# Designing a minibinder against the strands and loops of an acetyltransferase

This site on an acetyltransferase mixes exposed backbone, which needs precisely aligned hydrogen-bond partners, with nonpolar side chains and scattered charges. A binder has to cover the nonpolar surface without leaving polar groups buried and unpaired.

Target sequence: MLQFAPILSIQPTLLAPNVKIFTAAHPLNAEERLNGGESGQPVTIGDNCWIGGGAIINPNVTLGNNVVVASGVVVTKSFGDNVLISGCPTRVIKELK

Starting minibinder, 63 residues: SRLTFPPEPGEQITLSSARRLAPRQEFTIIDARGRELPTRIVRRRDHYEVTIDGRTRRYPLQD

The predicted pose of the binder on its target:
């Protein structure tokens, strides 16, 4: 019987082991970097996400809701809702429902 | 529900959940100097405790 309420399919966001989140970036310009240039870059992860083991989240990344990040992936940009992301560079592999 | 930490601007992380975050999550924050800061989020009855590099702060439940 597959008639359980839809709320049973809603899961809190989970970060698998060895996930790393980078919260700051240095300038690409070498002179600015030598002068100690750095900036805090927020990371936001929405609802019902699963961040696979060993994944790395770059600064200034926003992930929407229901995003699956494959294990070991480096997330280099933001992604919207309902996607499986993987690859180098990171891309949408599959739309989730 | 959402949890934003630490409270200082610039290096914040926000996690969202329709209800409450999972009762215990562990991950690592990499700061601007490349230091690995072990991080743990524990859900309590009326707040979250977020431990970063051994220092714990309490955050009220929101939404």
């Amino acid at each position: 019987m597959l008639q359980f309420a839809p709320i049973l399919s809603i899961q809190p966001t989970l970060l698998a082991p060895n996930v790393k989140i980078f919260t700051a970036a240095h300038p690409l310009n070498a002179e600015e970097r030598l002068n100690g240039g750095e900036s805090g870059q927020p990371v936001t992860i929405g609802d019902n996400c699963w961040i696979g083991g060993g994944a790395i989240i770059n600064p200034n990344v926003t992930l929407g809701n229901n995003v699956v990040v494959a294990s070991g992936v480096v997330v280099t940009k933001s992604f919207g809702d309902n996607v499986l992301i993987s690859g180098c560079p990171t891309r949408v592999i599959k739309e989730l429902k | 529900s959402r949890l934003t930490f630490p409270p200082e601007p610039g290096e914040q992380i926000t996690l969202s959940s329709a209800r409450r975050l999972a009762p215990r999550q562990e991950f690592t924050i990499i700061d601007a100097r490349g230091r690995e800061l072990p991080t743990r989020i524990v859900r309590r009855r009326d707040h979250y405790e977020v431990t970063i590099d051994g220092r714990t702060r309490r955050y009220p439940l929101q939404d």

Every structure here is a prediction, and every outcome is computed from the modelled interface rather than measured. Each variant is made from the incumbent, the best design so far.

## The two backbone edges

Initially, the binder's loop from G10 to A18 follows the target from Q41 to D47, while its second strand pairs with target V19, I21 and T23.

The first variant combines Q12P and A18S in that loop, where the backbone of Q12 bonds to target V43 and that of A18 to target D47. All told, it is predicted to bind far more strongly, and it becomes the incumbent. Neither new residue keeps a lasting contact. The binder shifts so that its S1, L3 and T4 meet target D47, I45 and P42, respectively. Proline lacks an amide hydrogen and may disfavor the old pairing, though the replacements are not tested separately.

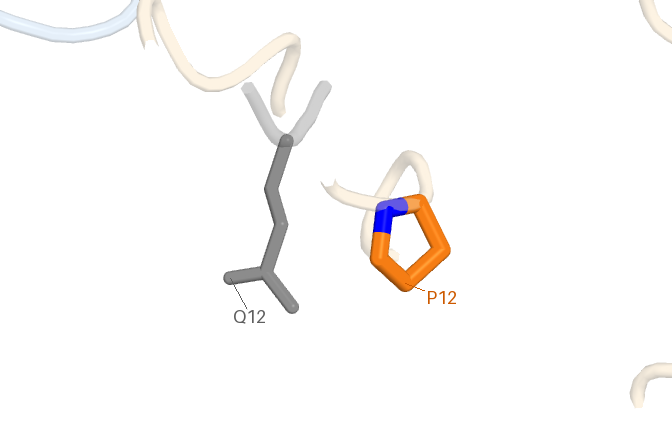
Q12P, with the old binder overlaid on the new pose; in close-ups, old side chains are gray, new ones orange and any target residues blue. Each close-up shows one of several predicted models, with close polar atoms joined by dashes; the text goes by what most predictions agree on, which may be fewer bonds.

E26L and A32Y alter residues that only graze the target, E26 at target L15 to N18 and A32 around target H26 and E38. This variant's predicted binding falls far short of the incumbent's. It cannot be placed reliably, perhaps because tyrosine needs more room than alanine leaves.

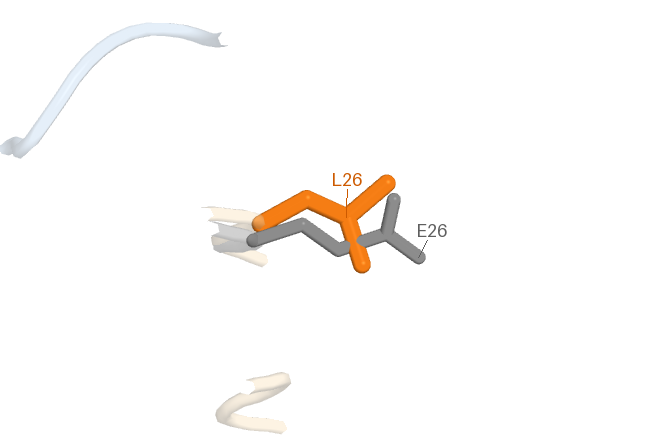
E26L, with no target residue near enough to show.

L3E comes with D31N. Binder L3, in the first strand, pairs its backbone with target I45, while D31 brushes target T23. The binder bearing both is expected to engage far less tightly than the incumbent. Its position is uncertain, and a charge beside nonpolar target I45 is a plausible cause.

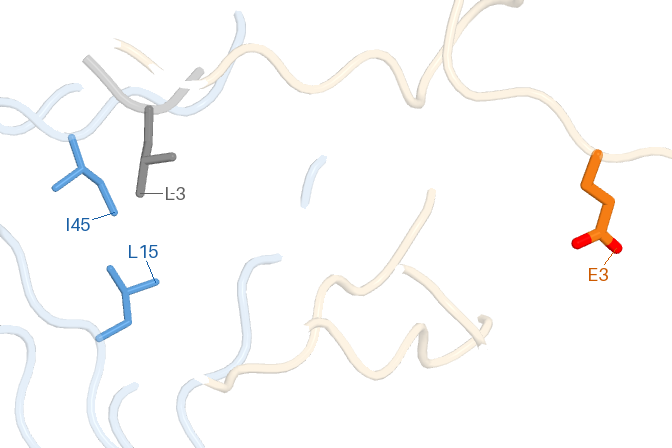
L3E overlaid on the earlier pose, beside target L15 and I45.

Consider L3R and P6S, which change the same partner of target I45 and a proline skimming target T23 and P42. Relative to the incumbent, predicted affinity is sharply lowered. No dependable arrangement emerges, suggesting that binder position 3 tolerates neither charge, although P6S may contribute.

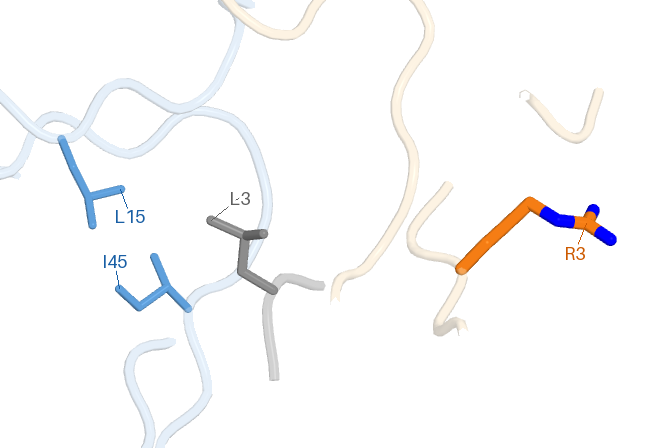
L3R overlaid on the earlier pose, beside target L15 and I45.

Next, L3E accompanies T28W, at a second-strand residue whose backbone pairs with target V19 and I21. What this variant does to modelled binding is reduce it greatly. The complex is unresolved, and because L3E could account for that, the effect of tryptophan remains unknown.

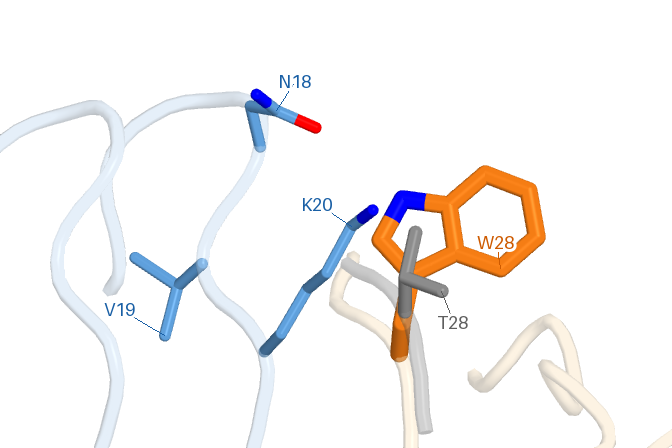
T28W with target N18, V19 and K20.

## The target's T13 loop and the neighboring strands

L21M changes a residue resting against target T13, and Q25M one that touches target L14 and hydrogen-bonds to the backbone of target T13 and L15. Following these replacements, the binder is predicted to bind much more weakly. M21 makes only glancing contact, and M25 lies against target L14 and L15. Methionine cannot reproduce glutamine's hydrogen bonds, which probably contributes.

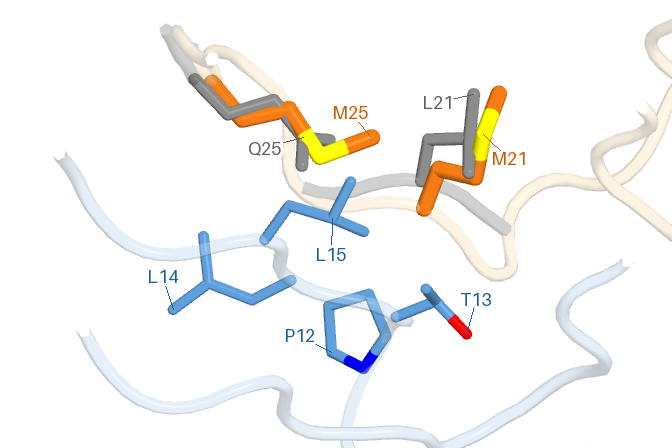
Q25M and L21M with target P12, T13, L14 and L15.

S1H replaces a hydrogen-bond partner of target D47. Alongside it, I30F replaces a residue that sits against target K20 and F22 and pairs with the backbone of target I21 and T23. All told, computed binding is far weaker. The binder finds no clear seat, possibly because isoleucine's compact, branched shape suits this strand better than a ring.

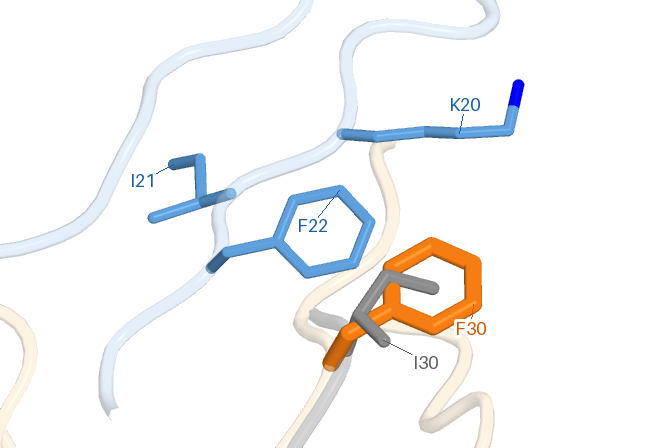
I30F with target K20, I21 and F22.

I30W revisits that position together with F5L. Binder F5 covers target I21 and V43 and pairs with the latter's backbone. This variant's predicted binding greatly underperforms the incumbent's. Its placement is unreliable; leucine may underfill one nonpolar patch while tryptophan crowds the other.

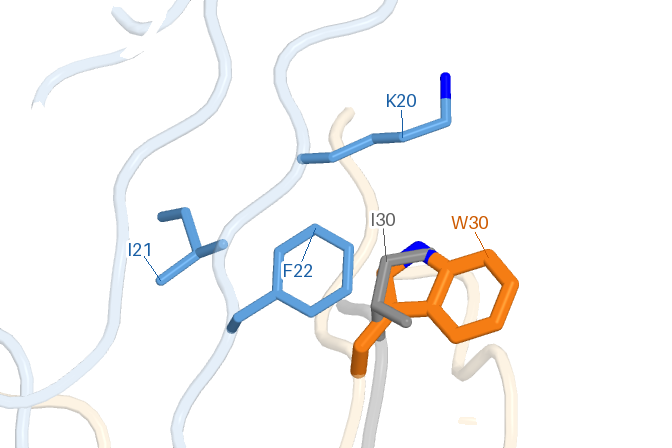
I30W with target K20, I21 and F22.

A22N alters a residue that bonds to the backbone of target T13 and touches target L14, while E36Y alters one just reaching target K20. The binder bearing them is modelled as engaging much less tightly. N22 keeps alanine's contacts and Y36 settles against target K20, but binder T4 leaves target P42. These small changes do not readily explain the loss.

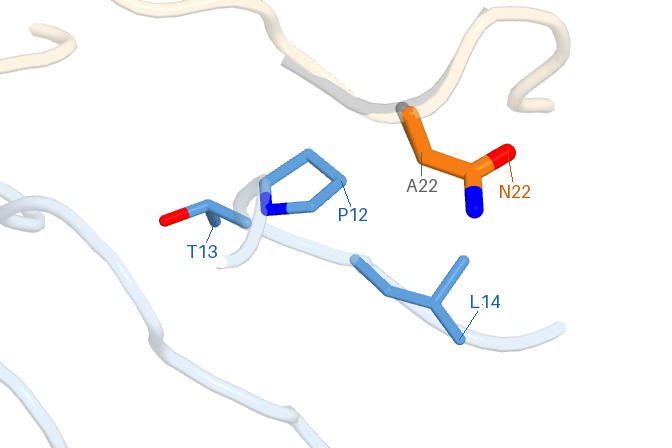
A22N with target P12, T13 and L14.

## Around target D47 and the nonpolar patches

Consider S1Y and E26M, at the serine bonded to target D47 and the glutamate skirting target L15 to N18. Expected affinity is greatly lowered. There is no trustworthy model of the new contacts, so crowding by the terminal tyrosine is only a guess.

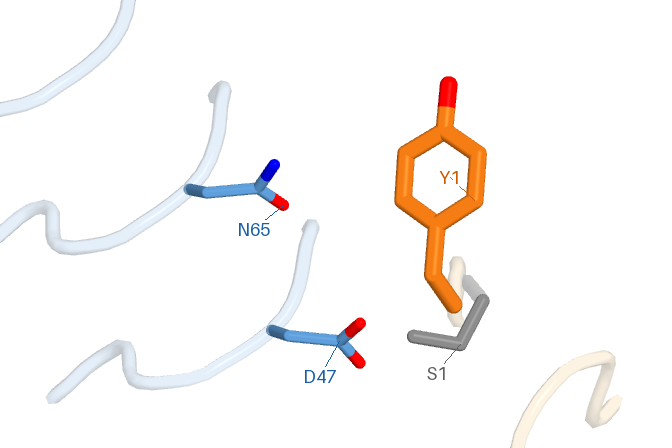
S1Y with target D47 and N65.

R20N is paired with R33A. Binder R20 forms a salt bridge with target D47 and a backbone bond with target T13, whereas R33 has no persistent partner. What the pair does to predicted binding is reduce it steeply. N20 retains the backbone bond and hydrogen-bonds to target D47, while binder T4 loses target P42. A neutral amide may be a poor substitute for arginine beside this acid.

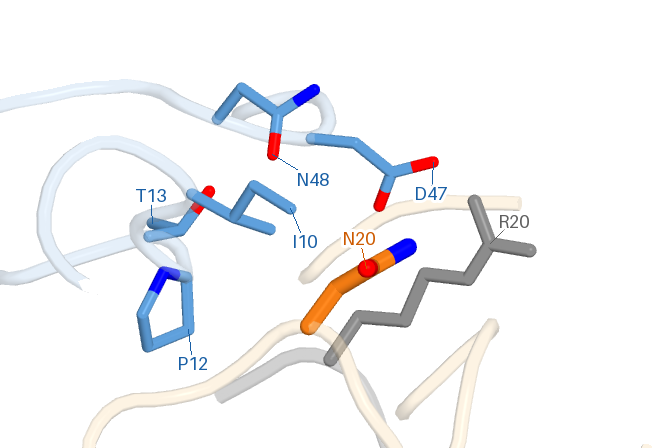
R20N with target I10, P12, T13, D47 and N48.

S1N and R20W both change neighbors of target D47. Following them, the binder is expected to bind far more weakly. N1 keeps serine's hydrogen bond, but W20 trades target D47 for target I10, and packing against target P42, T13 and L14 thins elsewhere. Losing the charge and accommodating a broad ring could both matter.

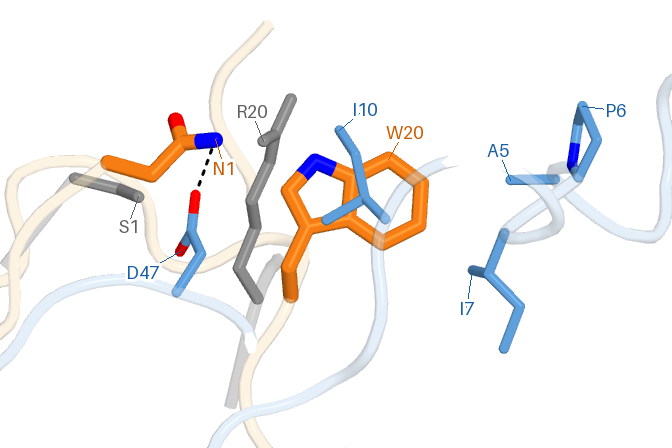
R20W and S1N with target A5, P6, I7, I10 and D47.

F5D and I30Q put polar groups where the binder covers target I21 and V43, and target K20 and F22, respectively. All told, this variant is predicted to bind much more weakly. No convincing complex forms in the model, consistent with the cost of stripping water from polar groups against a nonpolar surface.

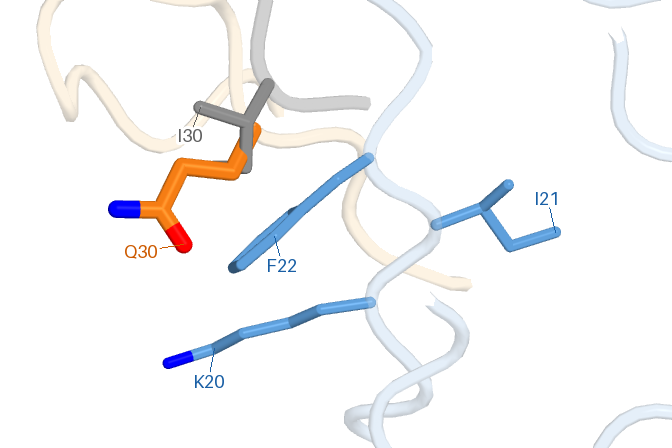
I30Q with target K20, I21 and F22.

R20K keeps a positive charge at the partner of target D47, while L21R adds one at the leucine against target T13. This variant's computed binding underperforms the incumbent's by a wide margin. Its orientation is undetermined. Lysine may lack arginine's reach, or binder position 21 may need leucine's nonpolar shape.

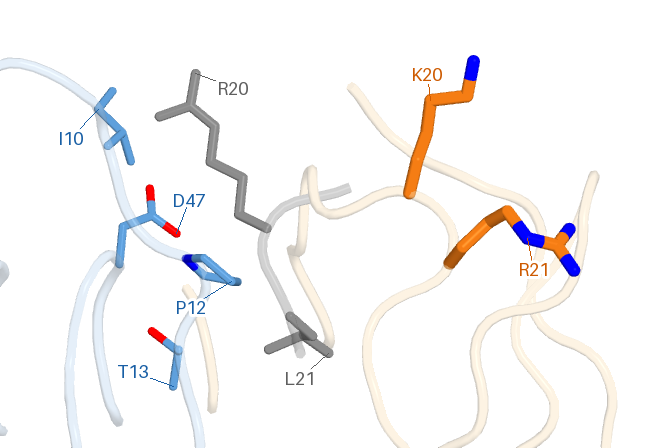
R20K and L21R overlaid on the earlier pose, with target I10, P12, T13 and D47.

## The target's G40 to D47 edge and its flanks

P6Q and P7L replace consecutive binder prolines, the first lightly touching target T23 and P42, the second nestled against target G40, Q41 and P42. The binder bearing them is predicted to engage far less tightly. Neither new residue holds a contact, and the binder slips toward its starting arrangement, with its T14 and S16 pairing with target V43 and I45. The rigid prolines may help keep the first strand in place.

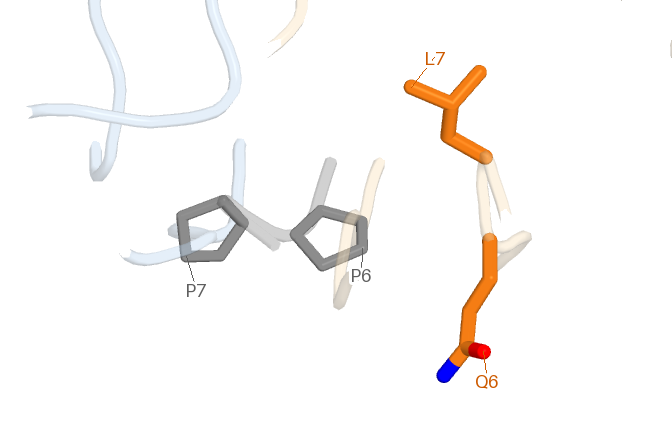
P7L and P6Q, with the old binder overlaid on the new pose and no target residue near enough to show.

Consider F5M and R20L, which remove the ring over target I21 and V43 and the charge facing target D47. Modelled affinity is lowered substantially. The binder has no well-defined position; flexible methionine may cover the patch poorly, and leucine cannot complement an acid.

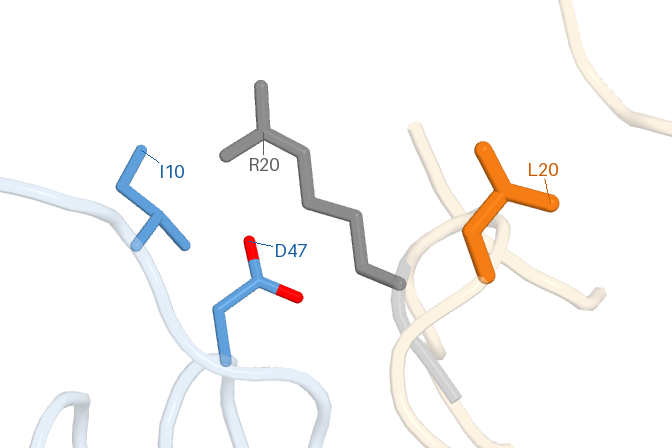
R20L overlaid on the earlier pose, with target I10 and D47.

S16P, in a binder loop, and Y48W, in its fourth strand, replace residues with no consistent target contact. What this variant does to predicted binding is improve it greatly, and both replacements are carried forward. P16 just reaches target D47, W48 stays off the interface, and binder S1 loses its hydrogen bond to target D47. The contacts do not explain the gain. Proline might stiffen the loop or discourage its original pairing, and tryptophan might stabilize the fold.

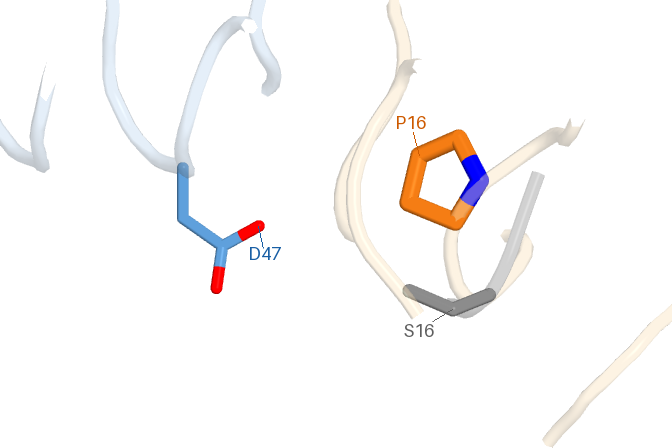
S16P with target D47.

R2T and L21A shorten side chains lying against target T44 and G46, and target T13, respectively. Following these replacements, predicted binding is far weaker than the new incumbent's. T2 disengages and A21 only grazes target P12. The binder's first strand gives way to its loop, where its own P12 and T14 pair with target V43. One or both longer side chains probably help hold the incumbent's alignment.

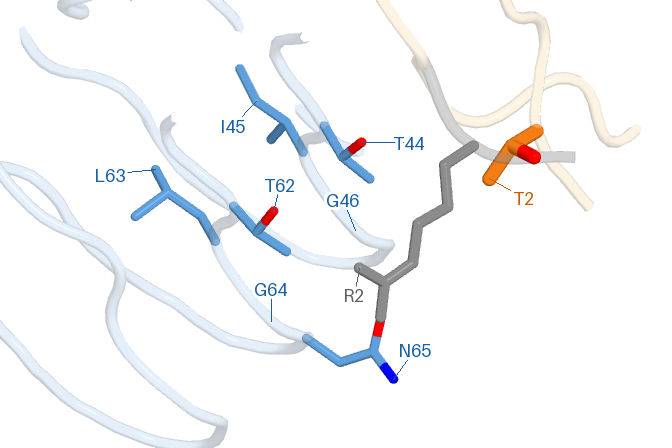
R2T with target T44 to G46 and T62 to N65.

A22I enlarges the residue meeting target T13 and L14, and D31T changes one in slight contact with target T23. All told, this variant is expected to bind more weakly. I22 adds contact with target P12, T31 brushes target T23 and A24, and binder A32 gains target A24. However, A32 loses its bond to target H26, and binder Q25 no longer rests on target L14. Extra bulk may displace neighboring contacts.

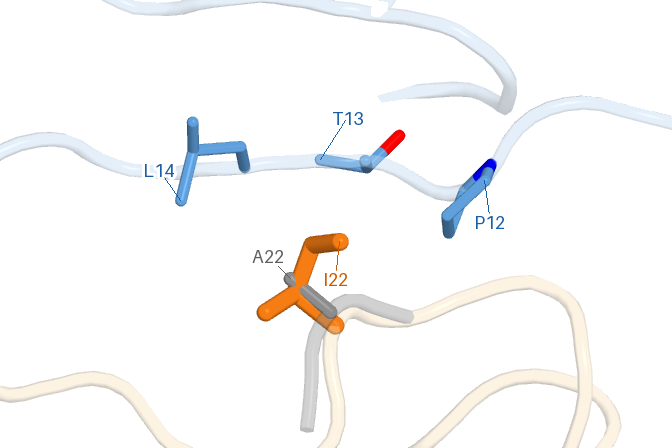
A22I with target P12, T13 and L14.

## The whole interface

The best design carries Q12P, S16P, A18S and Y48W, and is predicted to bind far more strongly than the start, with a confidently modelled interface.

Final sequence: SRLTFPPEPGEPITLPSSRRLAPRQEFTIIDARGRELPTRIVRRRDHWEVTIDGRTRRYPLQD

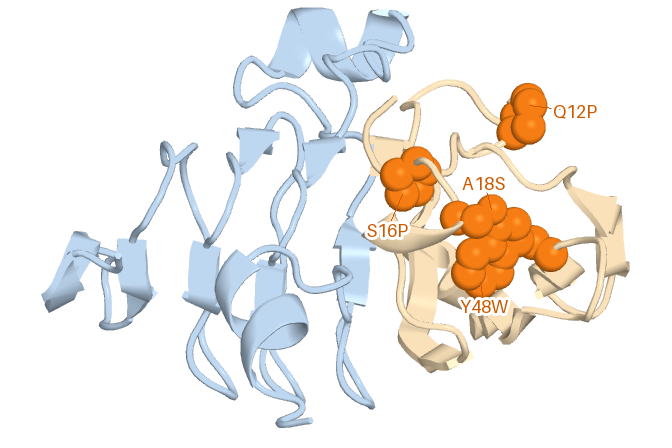
The final complex, with the target pale blue, the binder pale orange and side chains that differ from the start as orange spheres.

The predictions favor backbone pairing along two edges: binder L3 and F5 with target I45 and V43, and binder T28 and I30 with target V19, I21 and T23. Nonpolar side chains accompany that pairing, with leucine at binder position 3, phenylalanines at 5 and 27 around target I21, and isoleucine at 30. At the target's T13 loop, the favored binder has arginine at 20, also reaching target D47, leucine at 21, a small alanine at 22 and a hydrogen-bonding glutamine at 25.

The models also favor keeping binder R2, P6 and P7, and placing prolines at 12 and 16 in the loop that can otherwise occupy the first strand's site. They disfavor charge at binder positions 3 and 5, aromatic or polar replacements at 30, and loss of arginine at 20. Because every variant changes two residues, each single-position preference remains an inference.